Student: The target is a DUF4142 domain-containing protein from Mucilaginibacter, possibly just one domain: MNKANLIITLLLTIVVAANARSWQQKFERSAFYKAMASGKVDDVDEQLTLAGNTPGHEAYEGVLLMRKAGLVGRPKDKLKYFKAGRLKFQTAFAADSNNTEYRFLRLAIQEKAPKIVKYHSNINDDKQFIIAHYKTLPPVVQQAVTEYSKTSKVLHPADL

The starting nanobody, numbered sequentially, is: QVQLQESGGGLVQAGGSLRLSCAASGNISSSNPMGWYRQAPGKERELVAGILSFGGPNYADSVKGRFTISRDNAKNTVYLQMNSLKPEDTAVYYCAVIKLNFGSFDVDVDYWGQGTQVTVSS

Structure prediction before any mutation:
């Protein structure tokens, strides 16, 4: 095997191994919440890929897209990601509107969205729903809500 | 740097109309979102109307149906047509170039105008 064929073979095995590793990774809430808090577009993009690999994670994909709007620079790209994320989240939310985690995700995005995009109308209702159902949330989600409450202007630690 | 010059404010009787204009000059793109804010005495500055280059206009609930925002991209000018004015519309109105800050509590404004007074008498 000459040098050119060896280099091509090595590059192809690297691509196959990377794809296999990506295919075996699964979407997990703990990693999702870590990426949402990281402020790093690469962490968000990794979670977008994982959430998109299997059905049932459309709400998380929508939120990740809306988070990505804050991590890209151009206004056109910001609005593109926000609109796509809002639509995807809204569709998933409508199918499961009494999901306490989804109401938390919506509150967290709405509280920090620019007013001009008019995405803030549900904060009060979602706050009340989260407070009423906090104790029934899985521990990983309870931890995310509690951590968010430390800096939120609407959802405070005393509410939980 | 960007300069914003408002005009068209003044005194008007309740039920009347005013049209505000805001001419933007300097290093600004027509793709920048723009809007109008107002501040009444003793109150915080609030978004009244905004216009996205890639979407339609948005309005505060208190002015919806009475105010219309529009934009002339060739002139980099934004307008606010204010109809059916009420005494509670009395405020200083500010033109703004909007920065889209997703994930922040900060006000989403890159540049403010100097403001123009609108006074609505009863």
């Amino acid at each position: 095997m000459n040098k050119a064929n060896l280099i091509i073979t090595l590059l192809l095995t690297i691509v196959v191994a990377a794809n296999a590793r990506s295919w075996q990774q699964k979407f997990e809430r703990s990693a999702f919440y870590k990426a949402m808090a990281s402020g790093k577009v690469d962490d968000v993009d990794e979670q977008l890929t994982l959430a998109g690999n299997t059905p049932g994670h459309e709400a998380y994909e929508g939120v990740l897209l809306m988070r990505k709007a804050g991590l890209v620079g151009r206004p056109k790209d910001k609005l593109k990601y926000f609109k796509a994320g809002r639509l995807k989240f809204q569709t998933a939310f409508a199918a499961d509107s009494n999901n306490t985690e989804y109401r938390f995700l919506r509150l967290a995005i709405q509280e920090k969205a620019p007013k001009i995009v008019k995405y803030h109308s549900n904060i009060n209702d979602d706050k009340q729903f989260i407070i009423a159902h906090y104790k029934t949330l899985p521990p990983v989600v309870q931890q995310a809500v509690t951590e968010y409450s430390k800096t939120s202007k609407v959802l405070h630690p005393a509410d939980l | 740097q960007v300069q914003l010059q408002e005009s068209g404010g003044g005194l008007v009787q309740a039920g009347g109309s005013l049209r505000l204009s805001c001419a933007a000059s300097g290093n600004i793109s027509s793709s920048n979102p723009m809007g109008w804010y107002r501040q009444a005495p003793g109150k915080e500055r609030e978004l009244v109307a905004g216009i996205l280059s890639f979407g339609g206009p948005n309005y505060a609930d208190s002015v919806k149906g009475r105010f219309t925002i529009s934009r002339d991209n060739a002139k980099n000018t934004v307008y606010l047509q204010m109809n059916s004015l009420k005494p509670e519309d009395t405020a200083v109105y500010y033109c703004a170039v909007i920065k889209l800050n997703f994930g922040s509590f900060d006000v989403d404004v890159d540049y403010w105008g100097q403001g123009t007074q609108v006074t609505v008498s009863s």

How does it sit?

Tutor: All structures and outcomes here are predictions, untested by experiment. In CDR2, binder Leu52 and Phe54 rest on target Leu79, while Asn58 and Tyr59 hydrogen-bond to target Ile116 and Lys118. In CDR3, binder Leu100 meets target Pro75 and Leu79, and Phe102 nestles among target Ala69, Phe82, Pro114 and Val117.

Student: As a first step, do Phe54Leu and Gly103Lys make the association less stable?

Tutor: Yes, far less stable in the prediction, with no reliable pose. Binder Phe54 covers target Lys76 and Leu79, and Gly103 bonds backbone to backbone with target Lys112. A smaller side chain and an added positive charge may disturb both contacts.

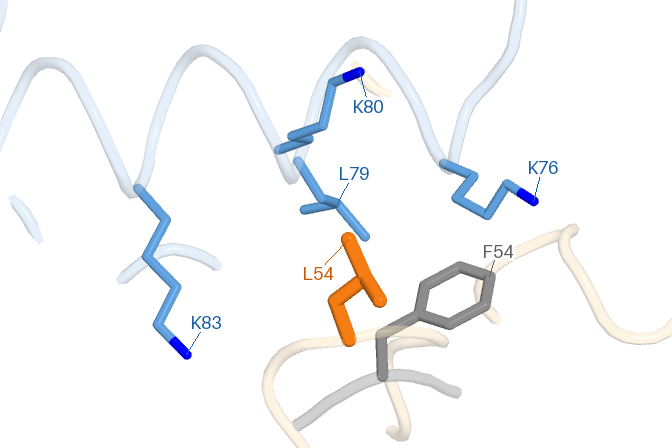
Phe54Leu near target Lys76 and Leu79, with the old side chain gray, the new orange and the target blue. These views use one predicted model apiece and draw its polar contacts as dashes; the text follows the consensus of the predictions, so the two can differ.

Student: Is a variant with Leu100Arg, Gly103Tyr, Phe105Glu and Asp108Leu predicted to outperform the running best?

Tutor: No, it underperforms badly, and its placement is uncertain. Charges replace two hydrophobic contacts, binder Leu100 on target Pro75 and Leu79, and Phe105 on target Glu111 and Lys112, plausibly spoiling the packing.

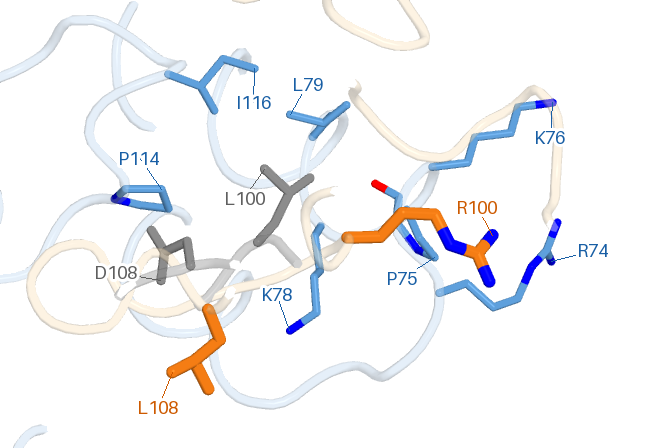
Leu100Arg and Asp108Leu, overlaid on the earlier pose, near target Pro75, Leu79 and Pro114.

Student: Do Ser104Ala and Asp110Arg make a stronger binder?

Tutor: No, a much weaker one is predicted. Binder position 104 grazes target Lys112 either way, and 110 makes no lasting contact, so the contacts don't explain it.

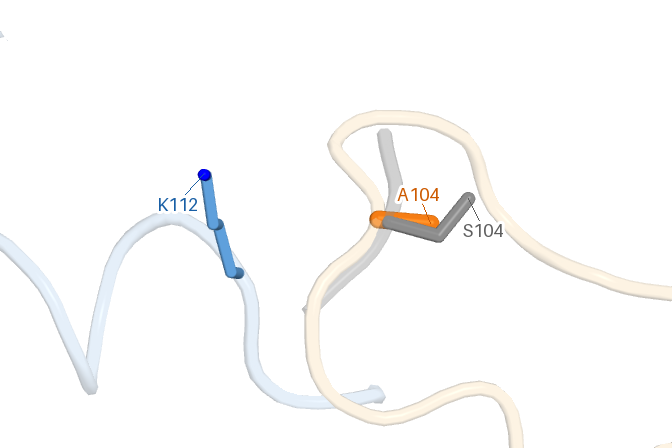
Ser104Ala beside target Lys112.

Student: Say we engineer in Met34Phe and Ser104Val. Gain, loss or no real change?

Tutor: A large predicted loss, without a trustworthy pose. The original residues only brush target Ile116 and Lys112, so contacts say little; the bulkier replacements might distort the binder's loops.

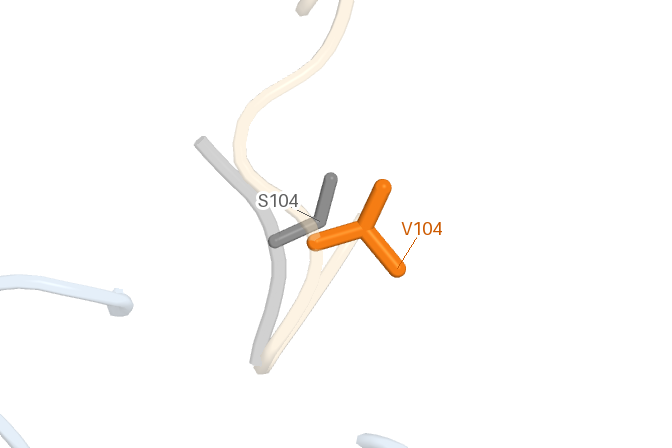
Ser104Val, with no target residue near enough to draw.

Student: Do Leu52Phe and Phe102Ser destabilize the association?

Tutor: Yes, severely in the model, which cannot place the binder reliably. Serine probably leaves Phe102's hydrophobic niche unfilled, while a ring at binder position 52 may crowd target Leu79 and Ile116.

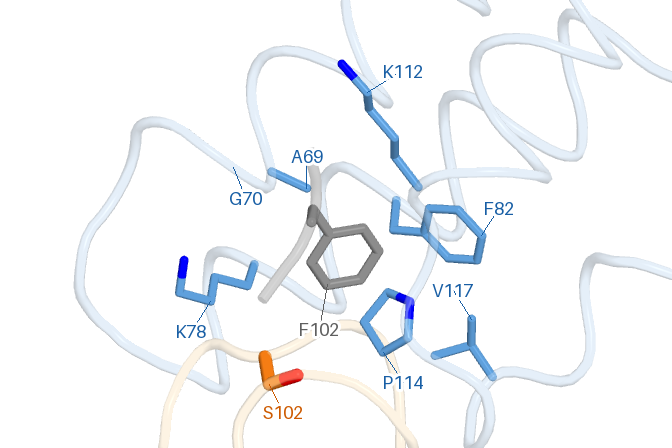
Phe102Ser, overlaid on the earlier pose, near target Ala69, Phe82 and Val117.

Student: Does combining Gly55Thr, Phe102Ile and Phe105Glu beat the running best?

Tutor: No, it is predicted to fall far short, with no dependable pose. Binder Gly55 has no steady contact to lose, but isoleucine may fill Phe102's niche poorly, and target Glu111 could repel the new glutamate.

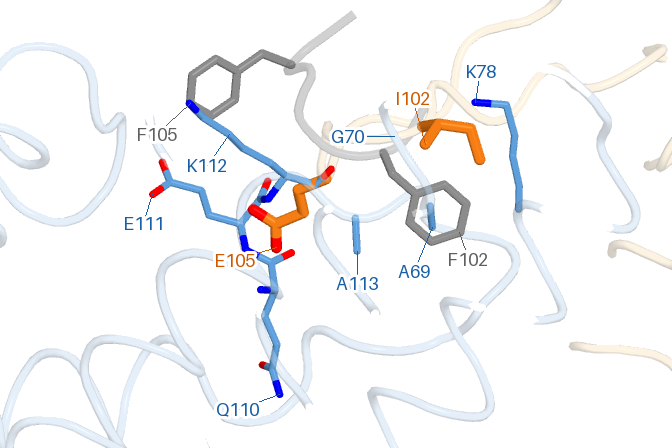
Phe102Ile and Phe105Glu, overlaid on the earlier pose, near target Ala69 and Glu111.

Student: Is the Leu100Met, Asp108Phe variant a stronger binder?

Tutor: No, it is computed to be much weaker, its position unresolved. Both original residues touch target Pro114. The replacements are hydrophobic, so shape may be the trouble.

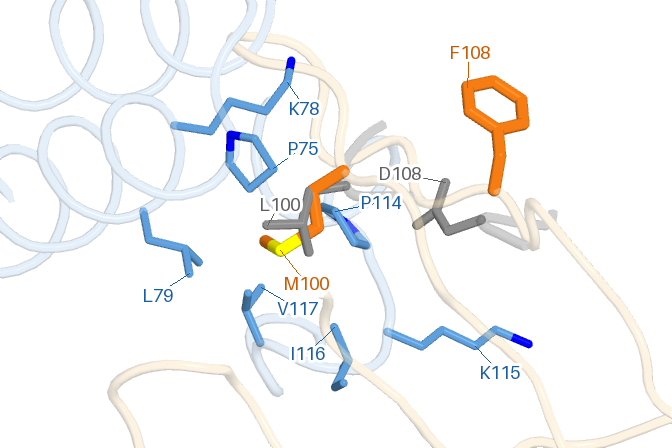
Leu100Met and Asp108Phe, overlaid on the earlier pose, near target Leu79 and Pro114.

Student: Suppose we introduce Gly50Asn, Asn58Ser, Tyr59Phe and Phe105Trp. Gain or loss?

Tutor: A heavy predicted loss, with no convincing pose. Serine may be too short for binder Asn58's hydrogen bond to the target Ile116 backbone, though any of the four could contribute.

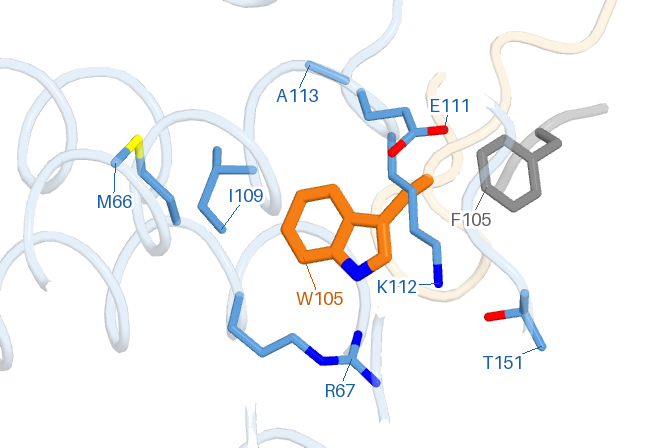
Phe105Trp, overlaid on the earlier pose, near target Glu111 and Lys112.

Student: Do Leu52Ile, Phe54Leu, Tyr59Met and Gly103Ser make the association less stable?

Tutor: Yes, the model finds it less stable. Binder Ile52 keeps its packing, and Met59 keeps the bond to target Lys118, which uses the binder's backbone. But Leu54 loses target Lys76 and Leu79, and Ser103 trades the target Lys112 bond for one to target Arg67. Either change could explain the drop.

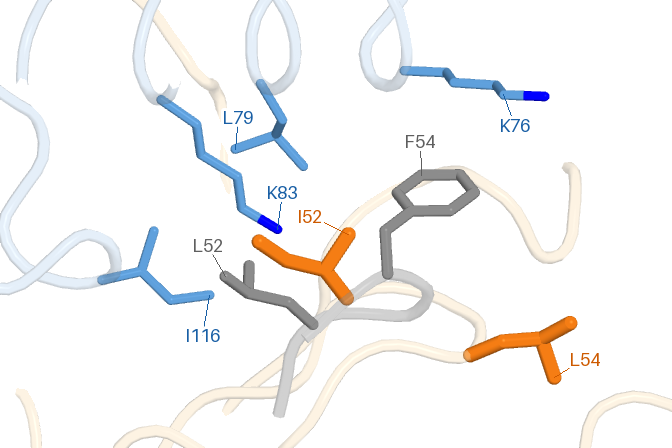
Leu52Ile and Phe54Leu near target Lys76, Leu79 and Ile116.

Student: Does Leu52Arg with Phe102Tyr outperform the running best?

Tutor: No, it trails far behind in the prediction, and the pose is doubtful. A charge against target Leu79 and Ile116, and a hydroxyl in Phe102's niche, both put polar groups where hydrophobic ones pack, which is probably costly.

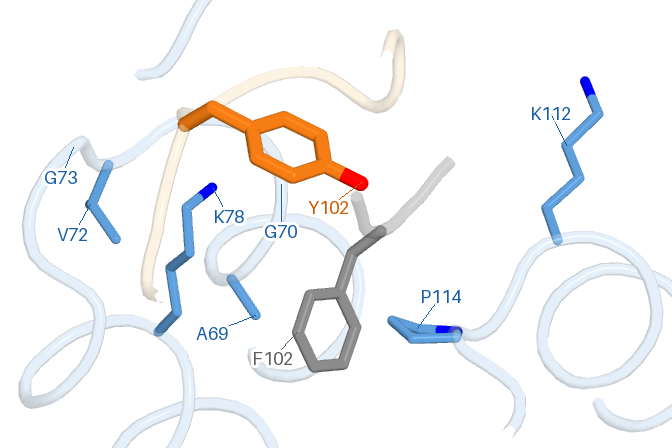
Phe102Tyr, overlaid on the earlier pose, near target Ala69, Gly70 and Pro114.

Student: Do Pro33Arg, Gly55Pro, Asn58His and Asp108Asn give a stronger binder?

Tutor: No, predicted binding is far weaker, with no clear placement. Histidine may break binder Asn58's bond to target Ile116, and removing one proline while adding another could reshape the loops.

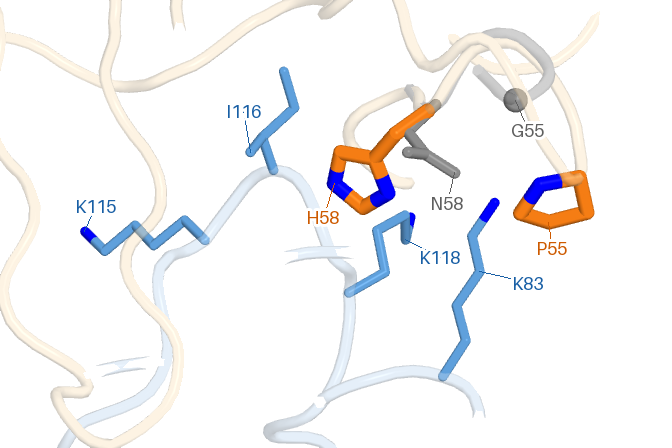
Asn58His and Gly55Pro, overlaid on the earlier pose, near target Ile116 and Lys118.

Student: Say we engineer in Met34Val, Tyr59Gln, Phe102Leu and Phe105Gln. Gain or loss?

Tutor: A large computed loss, again without a credible pose. Leucine may not match the binder ring's reach from target Ala69 to Val117, but the other mutations cloud that inference.

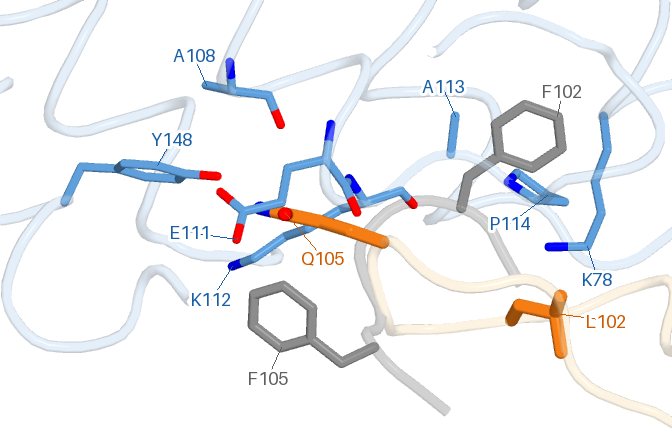
Phe105Gln and Phe102Leu, overlaid on the earlier pose, near target Glu111, Lys112 and Pro114.

Student: Do Ser31Tyr, Leu52Val, Gly55Val and Phe105Pro make the association less stable?

Tutor: No, it is predicted to become more stable, and this becomes the running best. The pose shifts. Binder Tyr31 covers target Pro75, Lys76 and Leu79, and Val55 meets target Val117 and Lys118, where neither predecessor held steady contact. Binder Val52 retains target Leu79 and Ile116, while Pro105 exchanges the ring's packing for a backbone bond with target Lys115.

Binder Pro57 and Ser104 gain backbone bonds to target Lys118 and Lys112, though Tyr59's bond and framework Leu47's packing disappear. Broader coverage probably helps, but no single mutation can be credited.

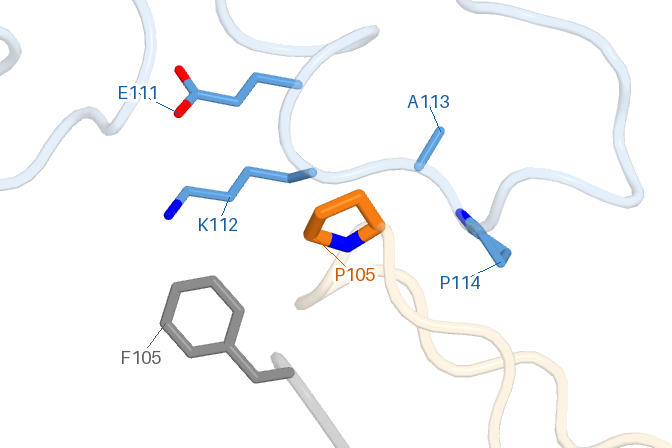
Phe105Pro, with the old binder overlaid on the new pose, near target Glu111, Lys112 and Pro114.

Student: Does adding Phe54Ile and Gly56Ser outperform that running best?

Tutor: Yes, it is predicted to, and both carry forward. Binder Ile54 keeps target Leu79 and Lys83, swapping target Phe82 for Val117. Binder Ser56 hydrogen-bonds to target Lys118 through backbone and side chain, where glycine had no steady contact, plausibly securing CDR2.

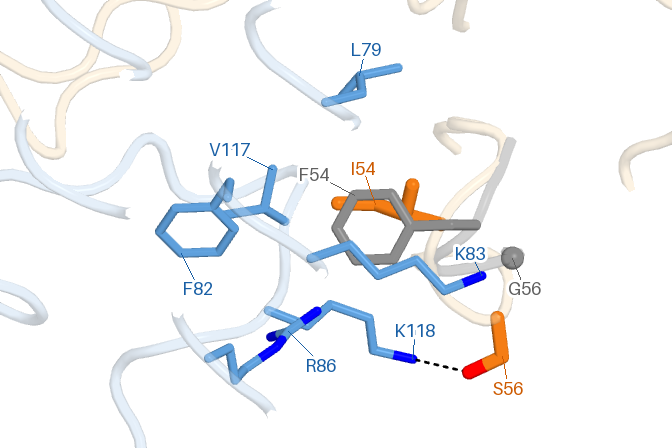
Phe54Ile and Gly56Ser near target Leu79, Lys83, Val117 and Lys118.

Student: Do Asn32Leu, Val107Asn and Asp110Ala make a stronger binder?

Tutor: Yes, stronger by prediction, so all three stay. Binder Leu32 rests against target Pro75, which asparagine only skimmed, and Ser29 joins it. Where valine simply leaned on target Lys115, binder Asn107 also hydrogen-bonds to the backbone of target Lys115 and Ile116, a good use for an amide. Binder position 110 still makes no steady contact.

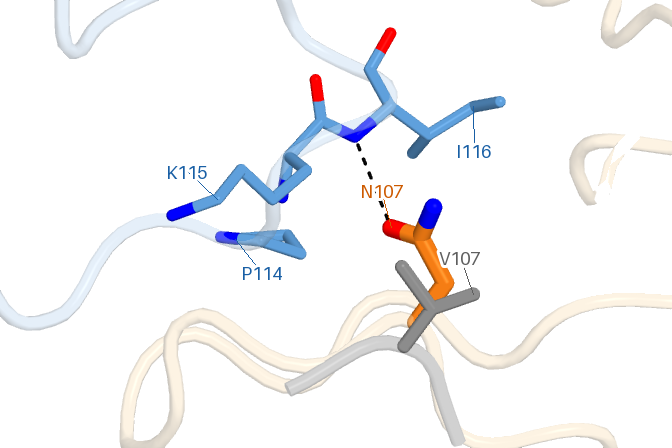
Val107Asn beside target Pro114, Lys115 and Ile116.

Student: Suppose we add Val52Tyr, Pro57Trp and Asp106Asn. Gain or loss?

Tutor: A large predicted loss, and the pose becomes unreliable. Tyrosine may overcrowd target Leu79 and Ile116, and tryptophan may disturb binder Pro57's backbone bond to target Lys118. Binder Asp106 only grazes target Pro114.

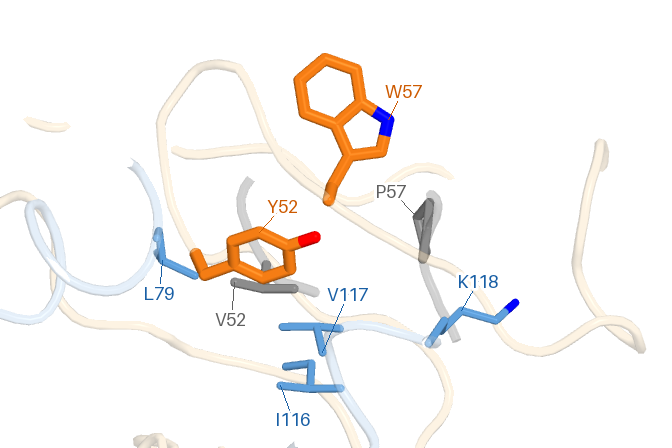
Val52Tyr and Pro57Trp near target Leu79, Ile116 and Lys118.

Student: Which design is best overall?

Tutor: The one accumulating steps 13, 14 and 15, predicted to bind far better than the start, with a confidently modelled interface: QVQLQESGGGLVQAGGSLRLSCAASGNISSYLPMGWYRQAPGKERELVAGIVSIVSPNYADSVKGRFTISRDNAKNTVYLQMNSLKPEDTAVYYCAVIKLNFGSPDNDVAYWGQGTQVTVSS

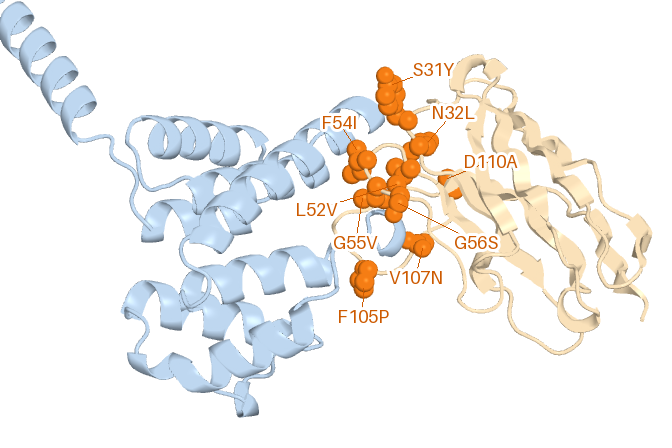
The final complex, target pale blue and binder pale orange, with side chains changed from the start as orange spheres.

Student: So what does this target want?

Tutor: The predictions favor hydrophobic cover over target Pro75, Leu79, Ile116 and Val117: binder Tyr31, Leu32 and Leu100, compact branched residues at 52, 54 and 55, and Phe102 in its niche by target Phe82. They also favor hydrogen bonds along target Lys112 to Lys118, from binder Ser56, Asn58 and Asn107 and the backbones of Pro57, Ser104 and Pro105.

They disfavor aromatic or charged residues at binder position 52, and replacing Asn58, Leu100, Phe102, Gly103 or Asp108. Every step combines mutations, so these are patterns rather than isolated effects.